# Shaping a nanobody against an arginine repressor

Let's begin with the surface our nanobody covers on its target, the arginine repressor from Eggerthellaceae. It is a patchwork of helices, loops and a short strand, mixing hydrophobic and charged side chains.

Here is the target: MKKRMQRHDIIREIVRDNEIRTQRELASKLQAKGHECTQATISRDITDMGLLKSSEGIYVLPEDMRLHHMVAELVEEVYTAGYLVVVRTFPGGAAGVAGSIDNAGLVGSLGTVAGDNTIMIAARTPEDAESIREILDGLRRHRS

And here is the starting nanobody: EVQLVESGGGLVQAGGSLRLSCVASGITSSPHKEAWYRQPPGNERDWVATIFRYFKFYADSVKGRFTVSRDNAKNTLYLQMNSLEPEDTATYYCWDSSGKIWGQGTLVTVSS

Here is the predicted structure of the unmutated complex.
């Protein structure tokens, strides 16, 4: 359990930081980080984590794709105010968007509170707030 | 201590291509977000492109012509610039969220 969870965290890091196109590439990156695993284990991890290939042929995480989808569909504007990121959504959209933000695990985000059309994200620092705003605004504007 | 060094700038004719590199050293963890900016002569620094995980964002003025990419084995961020226009003339800088620092810049001059 603990070893499997730690391996999944490392896989998340690997696929987010590299353009991983094959299980062999993933296995190689895992071994370089001290996790030598059988092909069967890696194949099961891919299934358990819901990894699929994007249109560009790279492995992507479902929580990252869901965040992009929810933000592109429902977010109208994103602002900062000191330690806060303020996200304005279409009516009724805030809860779903906030859940996708929480699940994606943005660095520097401490948590979210959602109303009907507004989300408040508490950031660790004002610099983290601005970084989060830039990420969400980039996802909002249409990115592939 | 994180340091960023840009390279690959130079003089190129309109319609040409260049590839910029930004090599990072002293990084202890993977960068959260990396970006390219540019400062045209006599103007403010403008955002060009960002890479966040496997998402890539571009300024409207460069979309379709520029491509950002990363090679983590080399700790290098790239900017492939195609179909260059004189308006692309600028000093190009990379930025890294983990160190919250800028590089020194590399000059790109596009002649008509």
């Amino acid at each position: 359990m603990k070893k499997r969870m730690q391996r999944h965290d490392i896989i998340r890091e690997i696929v987010r930081d590299n353009e991983i196109r094959t299980q062999r590439e993933l296995a190689s990156k895992l071994q370089a980080k001290g996790h030598e695993c059988t092909q069967a284990t890696i194949s099961r991890d891919i299934t358990d984590m819901g990894l699929l290939k994007s249109s560009e042929g790279i492995y992507v995480l479902p929580e990252d794709m869901r965040l992009h989808h929810m933000v592109a569909e429902l977010v109208e504007e994103v602002y900062t105010a000191g330690y806060l990121v303020v996200v304005r959504t279409f009516p009724g959209g805030a809860a779903g968007v906030a859940g996708s933000i929480d699940n994606a695990g943005l660095v520097g985000s401490l948590g979210t509170v959602a109303g009907d059309n507004t989300i408040m994200i508490a950031a660790r620092t004002p610099e983290d707030a601005e970084s989060i705003r830039e990420i969400l605004d980039g996802l909002r504007r249409h990115r592939s | 201590e994180v340091q960023l060094v840009e390279s690959g700038g130079g003089l190129v004719q309109a319609g040409g291509s260049l590839r910029l590199s930004c090599v990072a050293s002293g990084i202890t963890s993977s960068p959260h977000k990396e970006a390219w900016y540019r400062q045209p002569p006599g103007n403010e620094r403008d955002w060009v492109a960002t890479i966040f995980r496997y998402f890539k964002f571009y300024a409207d003025s460069v979309k379709g012509r520029f491509t950002v990419s990363r090679d983590n084995a080399k700790n290098t961020l790239y900017l492939q610039m195609n179909s260059l226009e004189p308006e692309d003339t600028a000093t190009y800088y990379c930025w890294d969220s983990s160190g919250k620092i800028w590089g020194q810049g590399t000059l790109v001059t596009v002649s008509s």

All structures and outcomes here are computed, and none is measured. Numbering is sequential along each chain, without an antibody scheme. Mutations are always in the binder, and we compare each mutant with the reference, the best design so far.

## 1. Phe52Ala/Phe57Ile

In CDR2, Phe52 rests on target Leu106 and Ile135, and Phe57 on target Gly138 and Leu139. Replacing both is expected to reduce affinity greatly. No reliable pose emerges, plausibly because too much hydrophobic contact is lost.

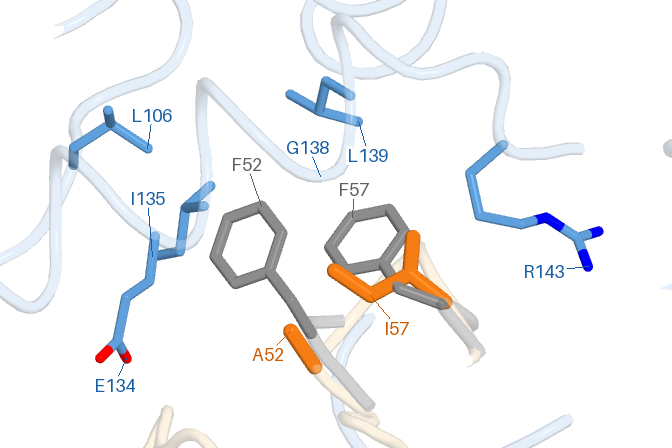
Phe52Ala/Phe57Ile laid onto the reference pose, with old side chains gray, new ones orange, and target residues including Leu106, Ile135 and Leu139 blue. Dashes in these pictures mark polar contacts in a single prediction; the text follows the consensus of the predictions, so the two can differ.

## 2. Tyr54Ser/Phe55Leu

Tyr54 lies among target Val15, Arg16, Ile58, Val60 and Met65, hydrogen-bonding to Asp64 and the Leu61 backbone. Phe55 touches target Asp64, Met65, His68 and Leu139. This mutant is expected to be a stronger binder and becomes the reference.

Ser54 bonds to the target's Tyr59 backbone, and Leu55 touches its Asp64. The pose shifts, bringing binder Trp47 and Thr50 onto target His142, and Phe52 onto target Leu139. Smaller side chains may let the nanobody settle better.

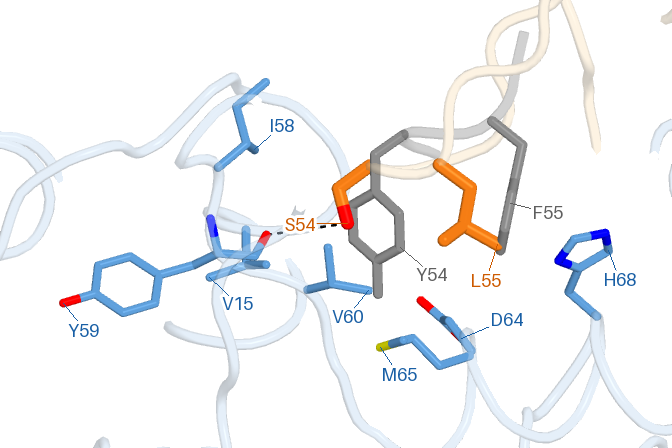
Tyr54Ser/Phe55Leu beside target Tyr59, Val60, Asp64 and Met65.

## 3. Ser30Tyr/Ser54Phe

Ser30, in CDR1, grazes target Val107 and Asp128, while Ser54 holds that backbone bond. A much weaker binder is expected here. With no dependable pose, we can only suspect that the added rings fit poorly.

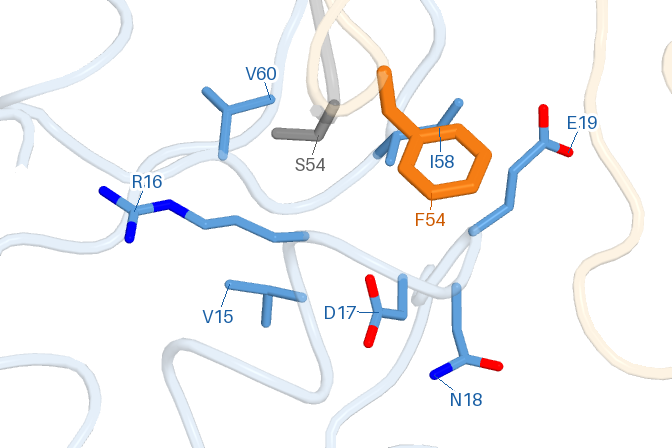
Ser54Phe near target Val15, Arg16, Ile58 and Val60.

## 4. Arg53Lys/Lys56Arg/Tyr58Ile

Arg53 forms a salt bridge with target Asp64 and bonds to the backbone of target Ala104 and Gly105. Lys56 pairs with target Glu19 and Glu56, and Tyr58 hydrogen-bonds to the latter. These mutations are expected to reduce affinity sharply. The pose becomes uncertain although the charges are preserved, suggesting that shape and hydrogen-bond geometry matter.

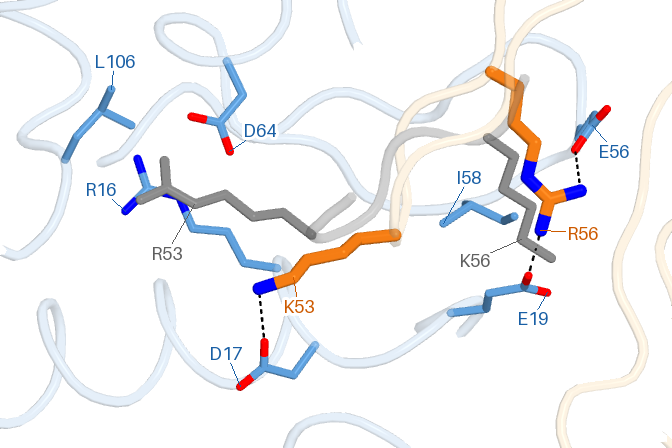
Arg53Lys/Lys56Arg with target Glu19, Glu56 and Asp64.

## 5. Phe57Asp/Lys100Arg

Phe57 now touches target His68, Leu139, His142 and Ser144, and Lys100, in CDR3, pairs with target Glu130. The change is expected to enhance affinity, so both mutations stay. Asp57 hydrogen-bonds to target His68, which binder Leu55 now also touches, while Arg100 meets Glu130 without the salt bridge. The gain may come from engaging that histidine.

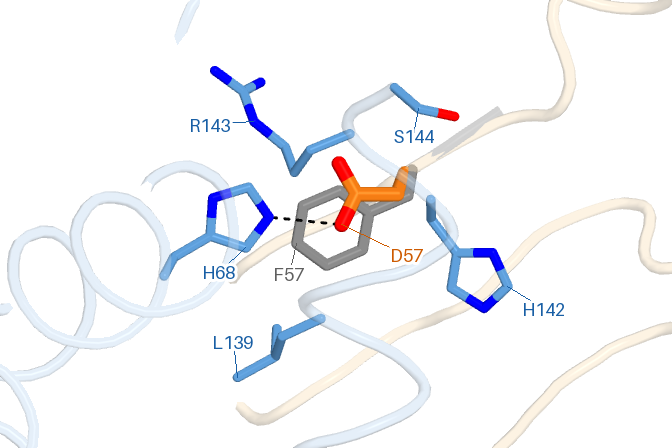
Phe57Asp beside target His68, Leu139 and His142.

## 6. Phe52Ala/Arg53Tyr/Asp57Ile

Phe52 nestles among target Leu67, Leu106, Ile135 and Leu139, Arg53 holds its polar network, and Asp57 bonds to target His68. We expect a far weaker binder. Ala52 reaches only Leu139, and Tyr53 and Ile57 make contact without their predecessors' polar bonds. Losing hydrophobic and polar anchors together probably explains the drop.

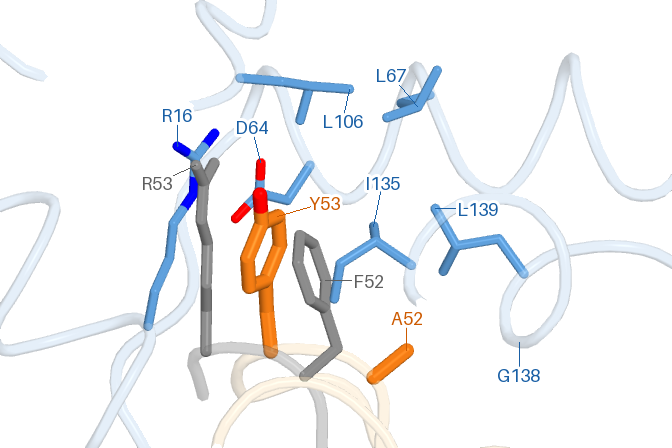
Phe52Ala/Arg53Tyr among target Asp64, Leu67, Leu106 and Ile135.

## 7. Thr50Arg/Lys56Glu/Arg100Ser

Thr50 skims target His142, Lys56 bridges two target glutamates, and Arg100 leans on target Glu130. This combination is expected to reduce affinity substantially. Arg50 gains a bond to target His68, but Ser100 makes little contact, and binder Glu56 faces the target's own Glu56. Trading two salt bridges for repulsion is the likeliest cost.

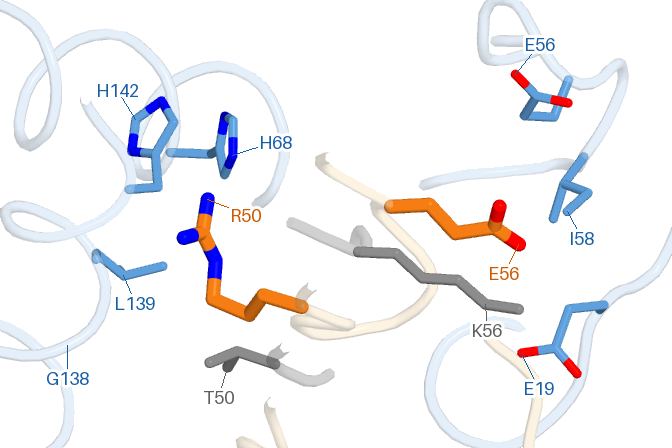
Thr50Arg/Lys56Glu with target Glu19, Glu56, His68 and His142.

## 8. Phe52Leu/Ser98Gly/Arg100Phe

Phe52 occupies its hydrophobic cluster, Ser98 brushes target Ser131, and Arg100 touches target Glu130. The mutant is expected to be a weaker binder. Phe100 finds target Glu134, Gly98 has no lasting partner, and Leu52 keeps only target Leu139. Leucine, though hydrophobic, seems unable to span the cluster.

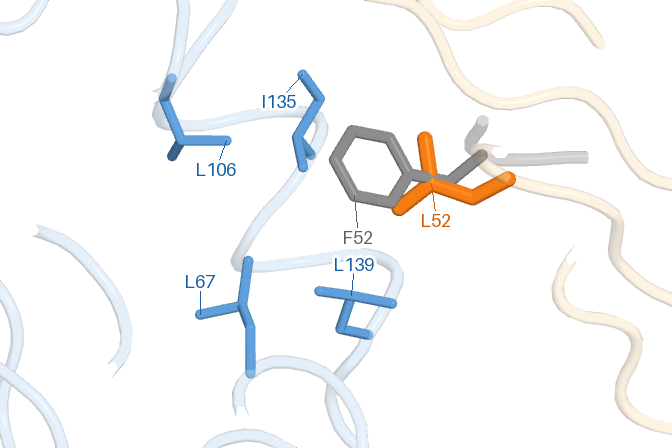
Phe52Leu facing target Leu67, Leu106, Ile135 and Leu139.

## 9. Lys33Tyr/Trp95Arg

Lys33 lies against target Ile135, and Trp95 against target Glu134. Together the mutations are expected to enhance affinity, and we carry them forward. Tyr33 covers target Glu134, Ile135 and Gly138, while Arg95 forms a salt bridge with Glu134. A ring along the helix and a positive charge beside the acid could both contribute.

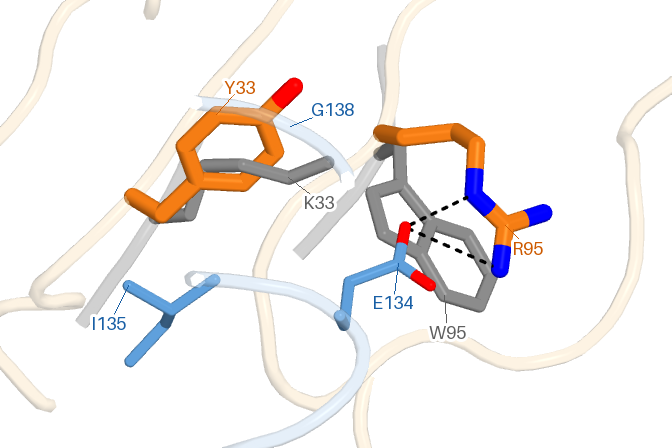
Lys33Tyr/Trp95Arg against target Glu134, Ile135 and Gly138.

## 10. Ser54Gly/Tyr58His/Ser97Thr

Here Ser54 bonds to the target's Val15 backbone, Tyr58 just reaches target Glu56, and Ser97 contacts target Ser131 and Ile135. Expected affinity is about the same, so the reference stands. Gly54 and His58 make little or no contact, and Thr97 touches target Glu134. These positions appear to allow some variation.

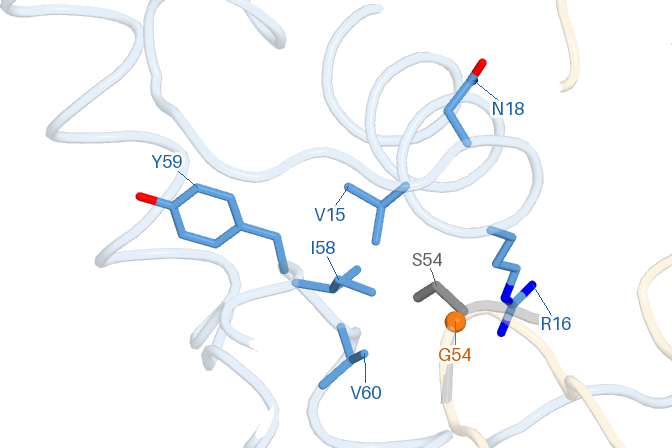
Ser54Gly near target Val15, Arg16, Ile58 and Val60.

## 11. Pro31Ser/His32Gly/Asp57Ile

Pro31 has no steady partner, His32 touches target Val107 and Ile135, and Asp57 now only grazes target His68. This is expected to be a stronger binder, and it is our new reference.

Ile57 sits against target His68 and His142, and binder Ser97 gains a hydrogen bond to target Ser131. Ser31 and Gly32 offer little contact. Better packing at 57 or a more relaxed CDR1 could be responsible.

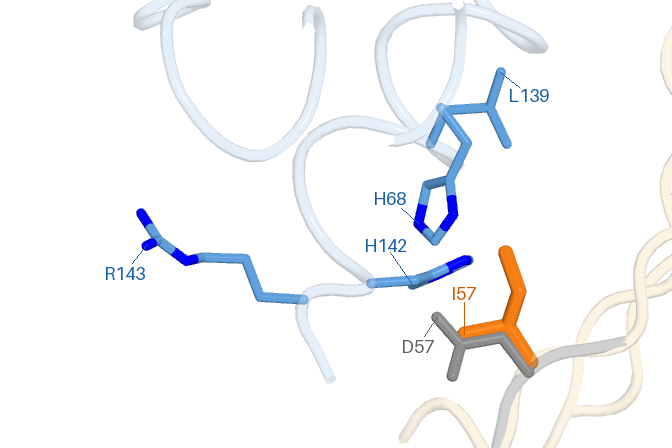
Asp57Ile with target His68, Leu139 and His142.

## 12. Phe52Leu/Ser54Asp

Phe52 still spans its cluster, and Ser54 again bonds to the target's Tyr59 backbone. The pair is expected to reduce affinity greatly. Leu52 loses target Leu67 and Leu106. Asp54 bonds to the target's Leu61 backbone but approaches its Asp64, so repulsion may compound the lost packing.

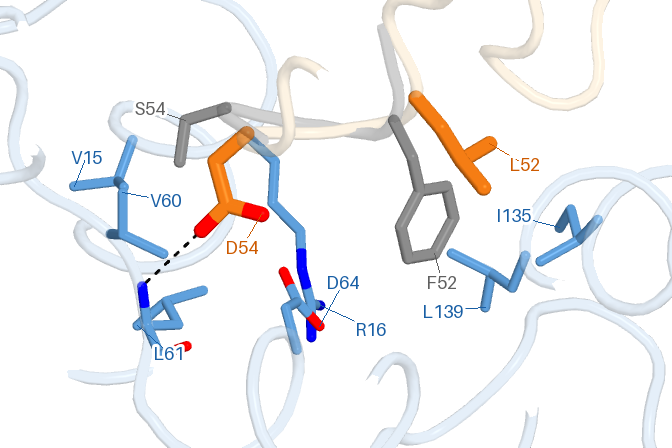
Phe52Leu/Ser54Asp with target Leu61, Asp64, Ile135 and Leu139.

## 13. Ser30Phe/Leu55Trp

Ser30 brushes target Val107, and Leu55 rests on target Val60, Asp64 and Met65. We expect a comparable binder and keep the reference. Phe30 finds no stable partner, while Trp55 gives up Asp64 and hydrogen-bonds to target His68. Gains and losses may simply cancel.

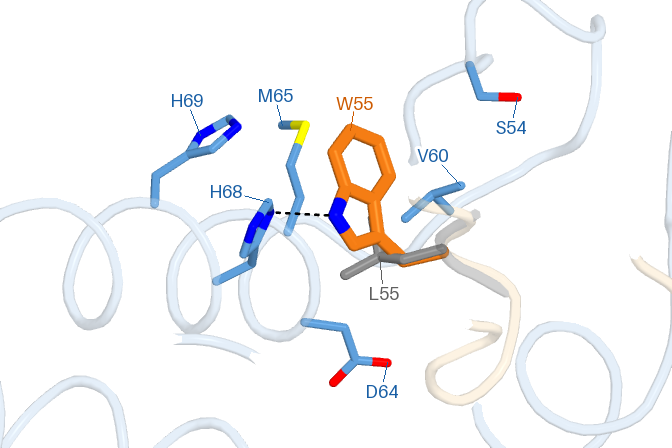
Leu55Trp beside target Val60, Met65 and His68.

## 14. Ser30Ile/Ser54Glu

Again Ser30 lies at the edge of target Val107, and Ser54 bonds to target Tyr59. Affinity is expected to stay about level, and neither mutation is kept. Ile30 settles onto Val107. Glu54 bonds to the target's Leu61 backbone and touches its Val15, Arg16 and Val60, perhaps offsetting repulsion from target Asp64. This tolerance of an acid casts suspicion on Phe52Leu in mutant 12.

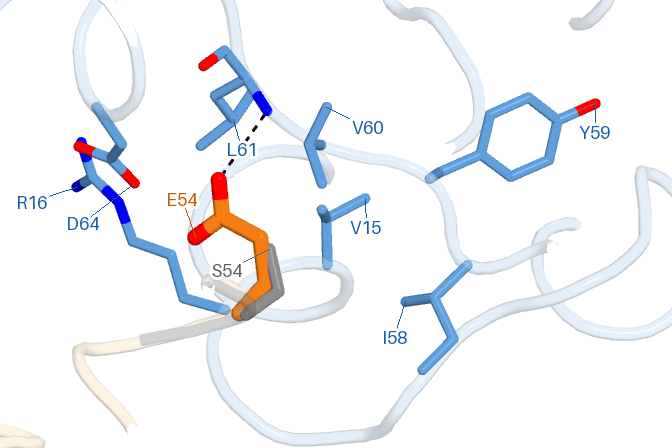
Ser54Glu among target Arg16, Val60, Leu61 and Asp64.

## 15. Phe52Ala/Arg100Ser

Phe52 contacts target Leu67, Leu106, Ile135 and Leu139, whereas Arg100 now has no steady partner. The result is expected to be a much weaker binder. Ala52 scarcely reaches Leu139, and binder Arg53 loses its bond to target Gly105. Since Ser100 also stays clear of the target, the missing ring is the probable cause.

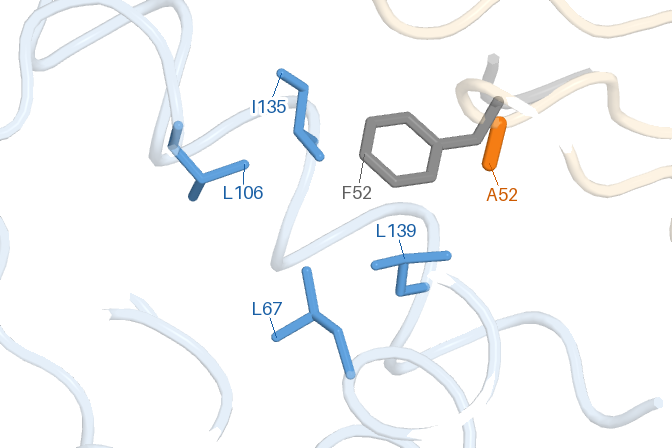
Phe52Ala facing target Leu67, Leu106, Ile135 and Leu139.

## What this target wants

The best design is mutant 11, expected to be a far stronger binder than the start. It carries Pro31Ser/His32Gly/Lys33Tyr/Tyr54Ser/Phe55Leu/Phe57Ile/Trp95Arg/Lys100Arg.

Here is its sequence: EVQLVESGGGLVQAGGSLRLSCVASGITSSSGYEAWYRQPPGNERDWVATIFRSLKIYADSVKGRFTVSRDNAKNTLYLQMNSLEPEDTATYYCRDSSGRIWGQGTLVTVSS

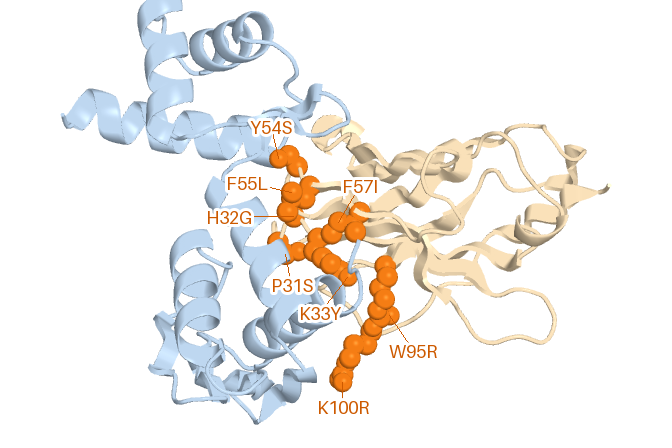
The final complex, with the target pale blue, the binder pale orange, and side chains that differ from the start as orange spheres.

The predictions favor an interface centered on CDR2, with phenylalanine at 52 against target Leu67, Leu106, Ile135 and Leu139. Every mutant lacking that ring is expected to be weaker, although none changes it alone. They also favor arginine at 53, for target Asp64 and the Ala104 and Gly105 backbone, and lysine at 56, for target Glu19 and Glu56.

Around this core, the favored residues arrive in combinations: serine at 54 with leucine at 55, tyrosine at 33 with arginine at 95 along the target's Glu134 helix, and isoleucine at 57 against two target histidines, alongside serine and glycine at 31 and 32. Positions 30, 54 and 55 accept some variety.

The predictions argue against shrinking binder residue 52, placing an acid at 56, adding rings at both 30 and 54, or assuming that equal charge makes lysine and arginine interchangeable.